# A minibinder against DNA polymerase V

A single tryptophan stands out in the binding site on this target, DNA polymerase V from Betaproteobacteria, among strands and loops rich in aliphatic residues, prolines and glutamates. The sequence shown may be just one domain of the protein.

Target: MLLPFEHPDSSLARAHFHLRFLSPAEVAERVSFPVFATGIRAGFPSPAADFVEGRLDLNDLIQHHEATFFAWCEGDSMTGLGLRDGDLLVIDKAVEPEMGDIVVAEINAEFTVKRLGRQEGKPHLLPANPAYPPIPVPPEGIQVWGVVIRVIHDPRPRAKRRQP

Starting design, a 72-residue minibinder: MKNKLSEKELNIKYKGYNFKALLIRFSDGLLVVTIRADGKIQNYLFDSDISDEKLIKSIKRYVKIFYKKYLQ

The predicted pose of the binder on its target:
């Protein structure tokens, strides 16, 4: 199996973070979209008459196209790092993990999303929610399936969202 | 803040494939092992304090797992 499928047995993991994987192996269409050449300032109105169009192909945000995949974030264990239930995660397998990164790791045949950090001077997978314990990197090591490089959040109320 | 302390590459032959394992130890106590074979890549995290003996044993185990997942 080249990419994992969603793990349906989650009874013990319901208080934990779950991923529903999507394969990026389909050929992405090469499209670009208009983008304001000048940023829109948060907190102050931007003049509408100053709209200056640039173009962005979203695939340009992806560094390693053949090593990138997507997963839906399920659960709330990482909300302290801005990952919310229903977010779409962009995950790159070719990025070398570093301290501070949000990583997708495989532990006991289950996927988890944690921040790579330190506890008591040793590397750990850290939750953003203090209700969950840190996980030390075991002596046999941990397999990392990728680094979360982007998060796409739908800010609309959940009742108004349209599911892909 | 983070500095590379050492970098080493191992070549491991298994089941007809040549696996390249890049081992990078960092000053923040992290050891990252990147295994590549046949255009596939997988990263592994270790505590940098791991002994060389245990590290090599784990890498060989991960080469077998890598083979089963990607190449078999």
């Amino acid at each position: 199996m080249l990419l994992p499928f969603e793990h349906p047995d989650s009874s013990l993991a319901r208080a934990h973070f779950h991923l529903r994987f999507l394969s990026p192996a389909e050929v992405a269409e090469r499209v670009s979209f208009p983008v304001f050449a000048t940023g829109i300032r948060a907190g102050f109105p931007s003049p509408a008459a100053d709209f200056v169009e640039g173009r962005l192909d979203l695939n340009d945000l992806i560094q390693h196209h053949e090593a990138t995949f997507f997963a839906w974030c399920e659960g709330d264990s990482m909300t302290g790092l801005g990952l919310r239930d229903g977010d779409l995660l962009v995950i790159d397998k070719a990025v070398e993990p570093e301290m501070g990164d949000i990583v997708v790791a495989e532990i006991n045949a289950e996927f988890t999303v944690k921040r790579l950090g330190r506890q008591e001077g040793k590397p750990h997978l850290l939750p953003a929610n203090p209700a969950y314990p840190p996980i030390p990197v075991p002596p046999e090591g941990i397999q990392v399936w990728g680094v979360v490089i982007r998060v796409i959040h739908d800010p609309r109320p959940r009742a108004k969202r349209r599911q892909p | 803040m983070k500095n590379k302390l050492s970098e080493k590459e191992l070549n491991i032959k298994y089941k007809g494939y040549n696996f390249k394992a890049l081992l990078i130890r960092f000053s923040d106590g992290l050891l990252v092992v990147t295994i590549r074979a046949d255009g596939k890549i997988q990263n592994y995290l270790f505590d940098s304090d791991i002994s060389d003996e245990k590290l090599i044993k784990s890498i060989k185990r991960y080469v077998k797992i890598f083979y089963k997942k990607y190449l078999q």

Every structure and outcome here reflects how a predictive model sees the interface, and none comes from the bench. Each mutant is built on the working design, the best so far, and compared with it. Substitutions are always in the binder, whose strand 4 initially pairs with the target strand running from I142 to W145.

## The paired strands

L45I, in strand 4, is expected to help a great deal. Leucine lies against target P97, L116 and V144. Isoleucine gives up L116 but adds V137 and I142, keeping the backbone hydrogen bond with I142. Its β-branched shape favors strands and probably fits this hydrophobic patch better. The mutant becomes the working design.

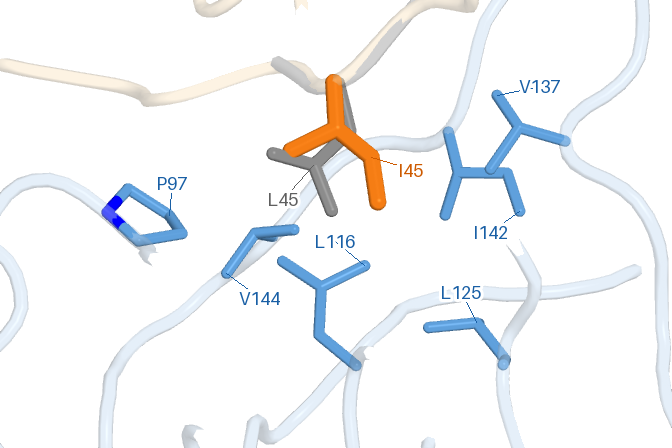
L45I among target P97, L116, V137, I142 and V144, with the old side chain gray, the new one orange and target residues blue. These views use one predicted model apiece and draw its polar contacts as dashes; the description keeps to bonds found in a majority of the models.

Next door, F46L is expected to hurt. Phenylalanine covers target E140 and G141, while leucine reaches only G141, and binder Y62 loses its hydrogen bond to that glycine. A broad ring may suit this stretch of exposed backbone, so F46 stays.

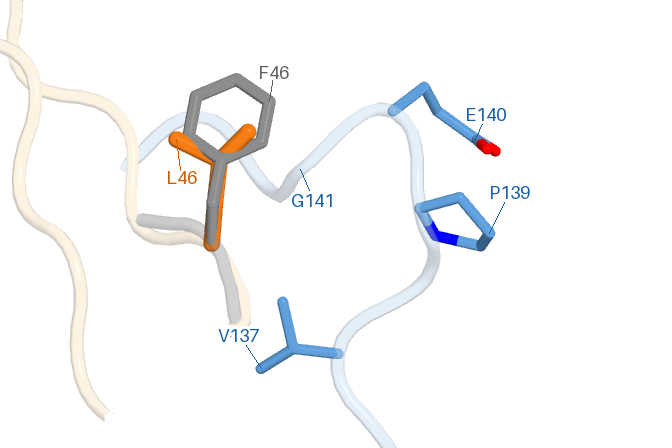
F46L beside target E140 and G141.

## The helix and the acidic rim

K69M, in the helix, is expected to make little difference. The salt bridge to target E106 disappears, but methionine still rests against W145. The charge seems dispensable here, and the working design is unchanged.

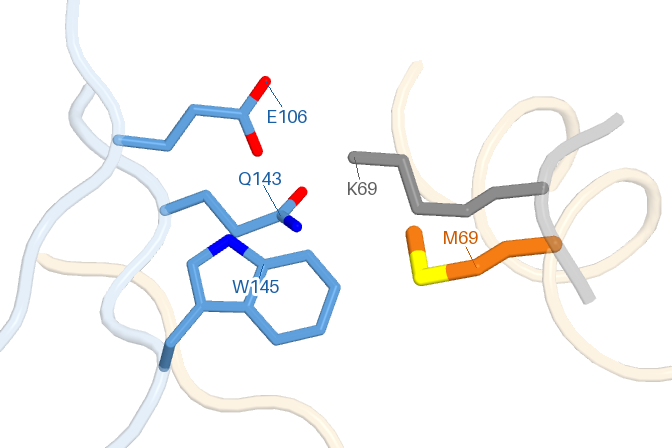
K69M with target E106, Q143 and W145.

Together, V32E in strand 3, Y44L in strand 4 and K69H are expected to hurt badly. Position 32 trades a nonpolar contact with target E96 for a like charge beside it. Leucine keeps the tyrosine's contact with target Q143, while histidine leaves E106 and W145 for P8. Repulsion is a plausible cause, though no substitution is isolated.

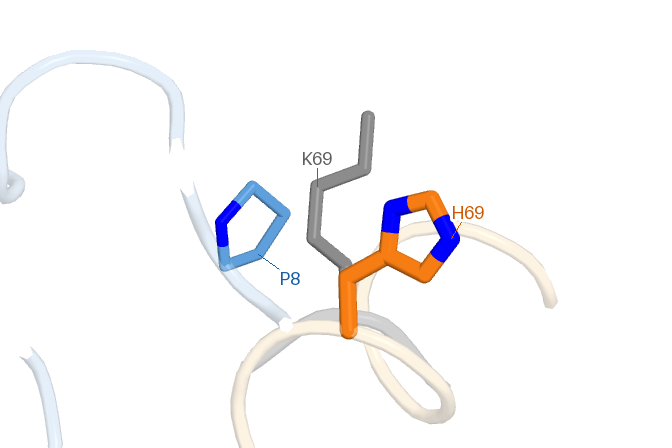
K69H near target P8, with the old binder laid onto the new pose.

For F26R, in strand 2, no real change is expected. The ring lies against target E96, whereas arginine forms salt bridges with E96 and E98. Binder K2 loses its packing against E98, so the gain may be offset. F26 is retained.

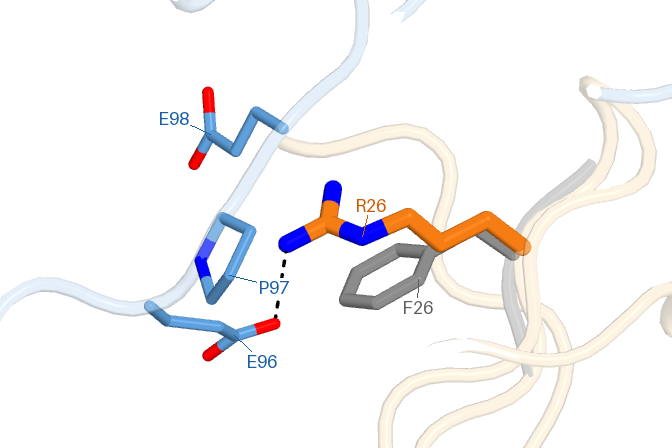
F26R facing target E96, P97 and E98.

## The hydrophobic patch and its borders

The combination of L30A in strand 3, F46R in strand 4 and I50W in the following loop is expected to hurt severely. Beforehand, L30 meets target M99 and L116, F46 covers E140 and G141, and I50 grazes P139. The mutant cannot be placed reliably on the target, so its contacts are unknown. Lost hydrophobic packing is one possible explanation.

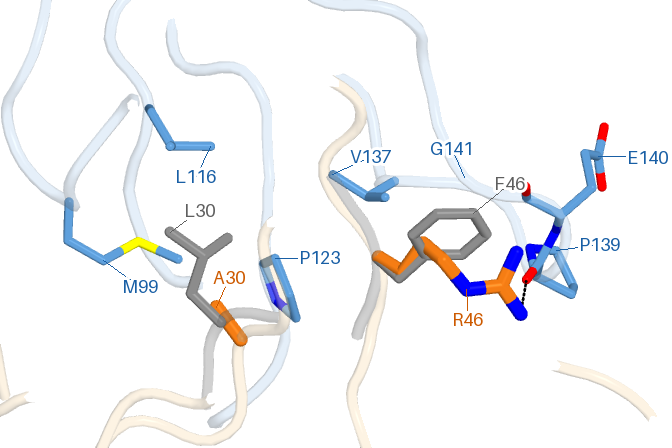
F46R and L30A with target M99, L116, E140 and G141.

A mutant carrying D28W in a loop, N43E in strand 4 and Y70M in the helix is expected to hurt greatly. Tryptophan spreads over the target from E98 to R118 but lacks the hydrogen bond from D28's backbone to R118. Glutamate loses N43's hydrogen bonds to the target backbone at K93 and V95, and methionine gives up the tyrosine's contacts with K93 and W145. Added bulk apparently cannot replace these interactions.

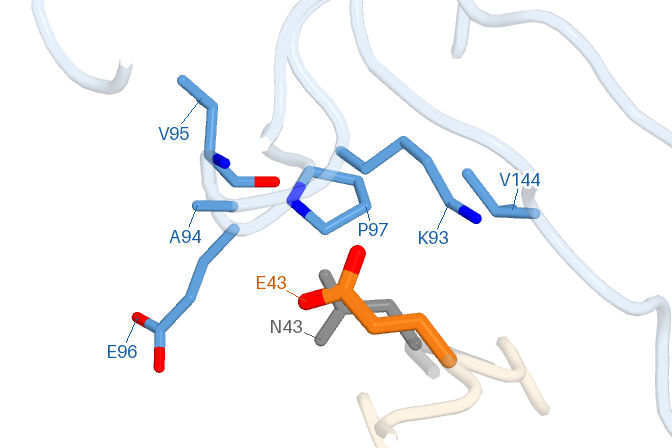
N43E beside target K93, V95, P97 and V144.

On its own, D28F is expected to hurt a great deal. The ring touches target R118, but the backbone hydrogen bond and the M99 contact are gone. A small polar residue may let this loop take the shape that the bond requires.

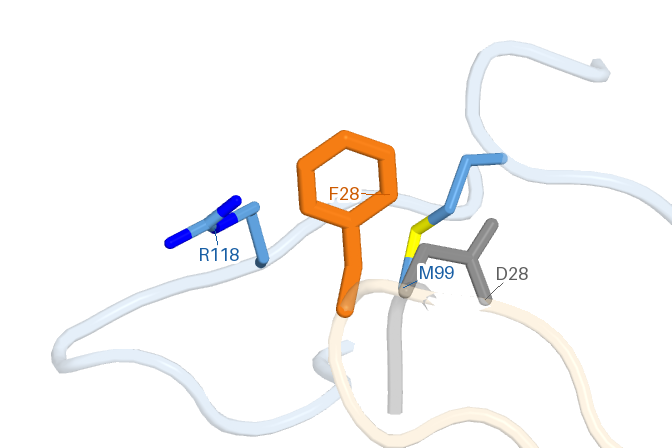
D28F with target M99 and R118.

L30K is expected to hurt. Lysine keeps the leucine's contacts with target M99 and L116 and adds E98 and P123, yet forms no salt bridge. Placing a charge on this largely nonpolar surface probably costs more than the extra reach returns.

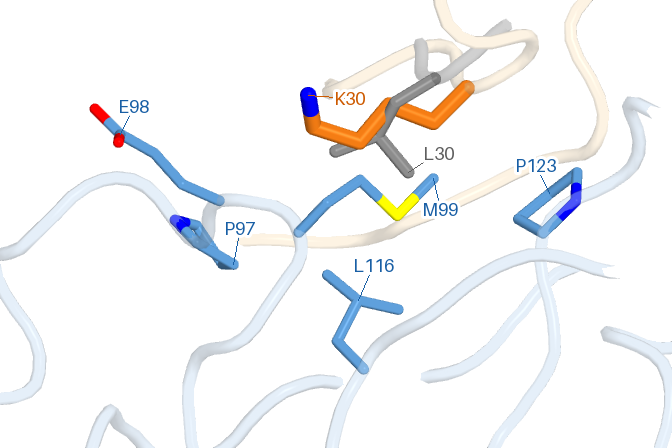
L30K among target E98, M99, L116 and P123.

I24V in strand 2, combined with N43E and F46M, is expected to hurt. Valine loses a marginal contact with target E96. Glutamate again forfeits the hydrogen bonds to K93 and V95, this time sitting near the like charge of E96, and methionine reaches G141 but not E140. Any of these could contribute, and the working design still carries only L45I.

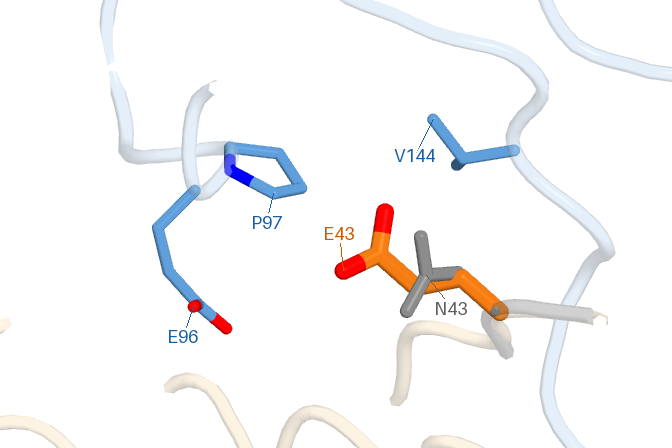
N43E near target E96, P97 and V144, with the old binder laid onto the new pose.

## The N-terminus and the flanks

K2R near the N-terminus, K40H in strand 4 and I65K in the helix are together expected to help. Arginine keeps the lysine's salt bridge to target E98, adds one to E96 and hydrogen-bonds to the P97 backbone. Position 65, previously without a steady contact, now pairs with target E106 and hydrogen-bonds to Q143. Position 40 has no stable partner either way. Complementing the acidic rim is the likely benefit, though the credit cannot be divided. All three substitutions enter the working design.

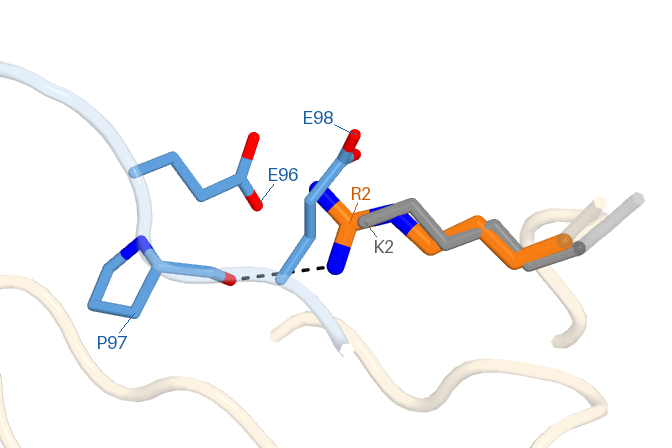
K2R with target E96, P97 and E98.

F46L with D47A, also in strand 4, and Y62V in the helix is expected to hurt. Leucine again loses target E140, alanine keeps P123 but drops the salt bridge to K122, and valine cannot make the tyrosine's hydrogen bonds to the E140 and G141 backbone. The binder's hold on that target loop appears to loosen.

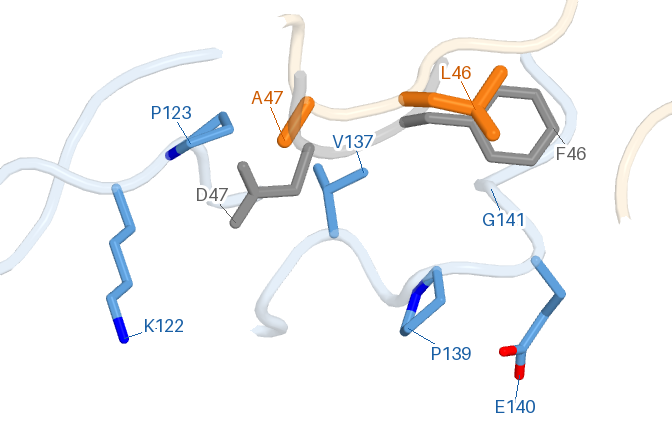
F46L and D47A with target K122, P123, E140 and G141.

L30F is expected to hurt. The ring keeps the leucine's contacts with target M99, L116 and P123 and adds G117, but binder V32, I41 and I45 each lose a contact. The larger side chain may prop the surfaces apart, so L30 stays.

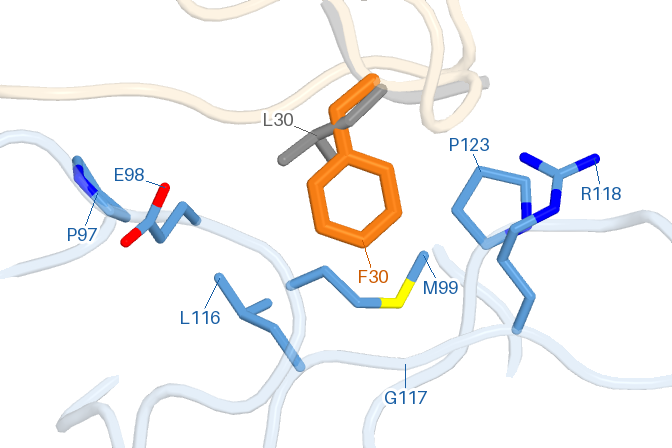
L30F among target M99, L116, G117 and P123.

## The center and its surrounding contacts

D28H, I45A and the helix substitution S58R are jointly expected to hurt heavily. Histidine touches target M99 and R118 without the backbone hydrogen bond. Alanine preserves the strand pairing with I142 but no longer reaches P97, V137 or V144. Arginine, like serine, simply lies against target E140. An underfilled center and a disturbed loop are both plausible causes.

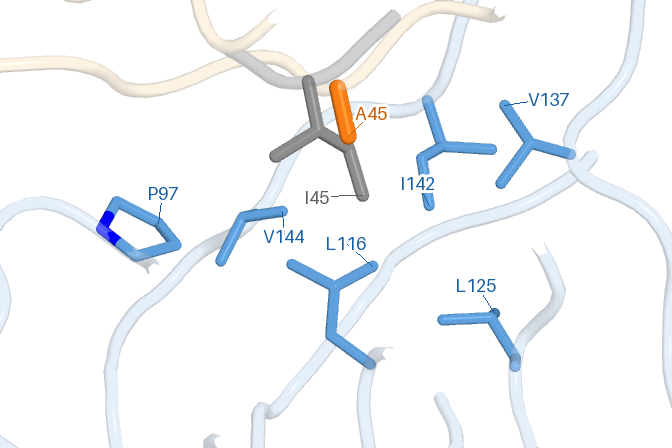
I45A among target P97, V137, I142 and V144.

R2A, D28I and D47V together are expected to hurt a great deal. Alanine abandons all of the arginine's interactions with target E96, P97 and E98, and isoleucine lacks the hydrogen bond to R118. Valine gains target V137, but K122 loses its salt bridges to both position 47 and binder D49. The new nonpolar contacts seem a poor exchange.

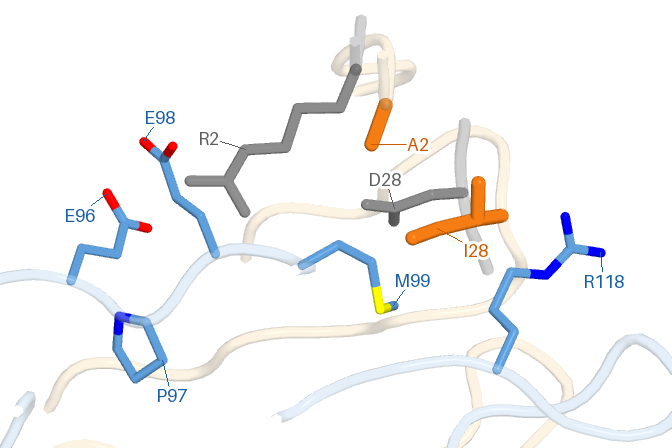
D28I and R2A with target E96, E98, M99 and R118.

The trio F26M, D28N and K69R is expected to hurt. Methionine loses the ring's contact with target E96, while asparagine preserves the aspartate's interactions with M99 and R118. K69 touches only W145 in the working design, and arginine adds a salt bridge to E106. Binder R2 also loses its hydrogen bond to P97, so the cost may lie on that side, though these contacts do not settle it.

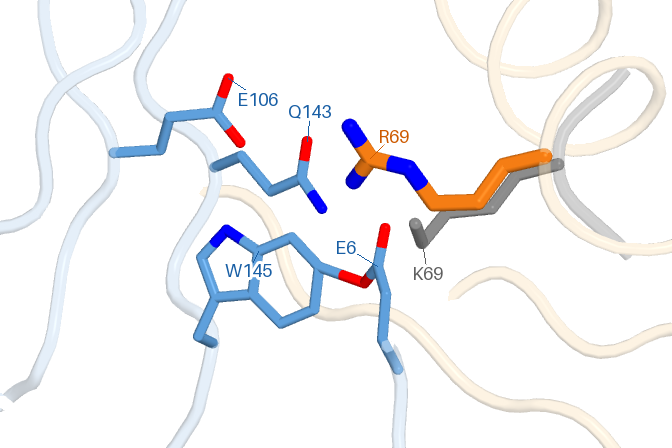
K69R with target E106, Q143 and W145.

I45Q alone is expected to hurt sharply. Glutamine maintains the strand pairing and touches target I142 and V144, but loses P97 and V137. A polar amide is probably a poor match for this hydrophobic patch, and backbone pairing does not appear to compensate.

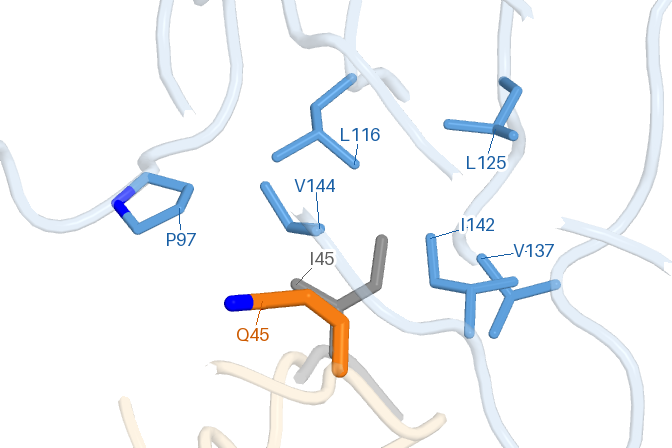
I45Q among target P97, V137, I142 and V144.

I41L in strand 4, D49L in the following loop and K69E are expected to leave things much as they are. L41 adds target K93 to the existing A94 contact. L49 has no steady partner, and both salt bridges to target K122 vanish. E69 sits near the like charge of E106 but keeps W145 and hydrogen-bonds to Q143. These edges seem tolerant, although gains and losses may cancel. None of these substitutions is adopted.

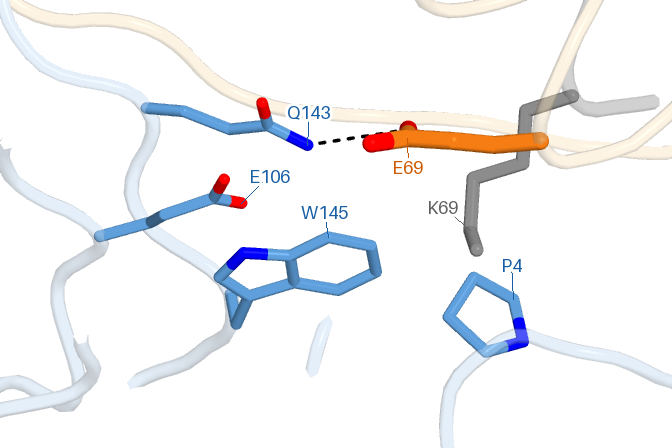
K69E with target E106, Q143 and W145.

## The interface as a whole

The best design carries K2R, K40H, L45I and I65K. It is expected to be far better than the start, and its interface is predicted with confidence.

Final design: MRNKLSEKELNIKYKGYNFKALLIRFSDGLLVVTIRADGHIQNYIFDSDISDEKLIKSIKRYVKKFYKKYLQ

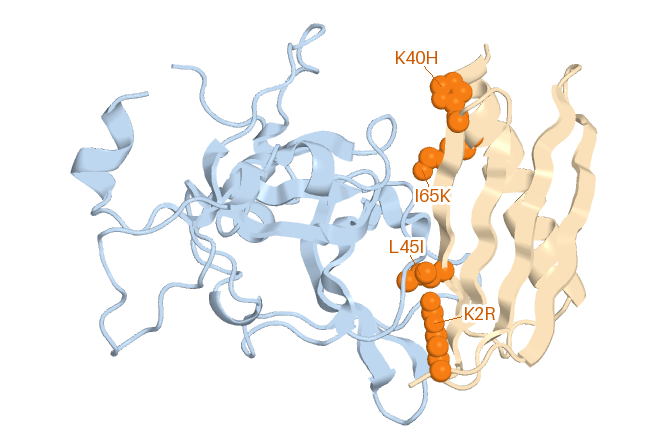
The final complex, with the target pale blue, the binder pale orange and side chains that differ from the start as orange spheres.

The predictions favor a binder strand paired with target I142 and V144, with isoleucine at position 45 filling the patch formed by those residues, P97 and V137. Beside it, leucine suits position 30 better than lysine or phenylalanine. Position 46 prefers phenylalanine over the target's E140–G141 loop, and position 28 appears to need a small polar residue that preserves the backbone hydrogen bond to R118. N43 and Y62 hydrogen-bond to the target backbone and look worth keeping, though they are only ever changed alongside other residues.

At the rim, the predictions favor R2 facing target E96 and E98 and K65 facing E106, on the evidence of a combined mutant. Extra salt bridges from position 26 bring no clear gain, and the charge at position 69 seems to matter little. The changes to avoid are a small or polar side chain at 45, bulk at 28 or 30, a positive charge at 30, loss of the ring at 46 and, more tentatively, acidic residues at 32 or 43 near target E96.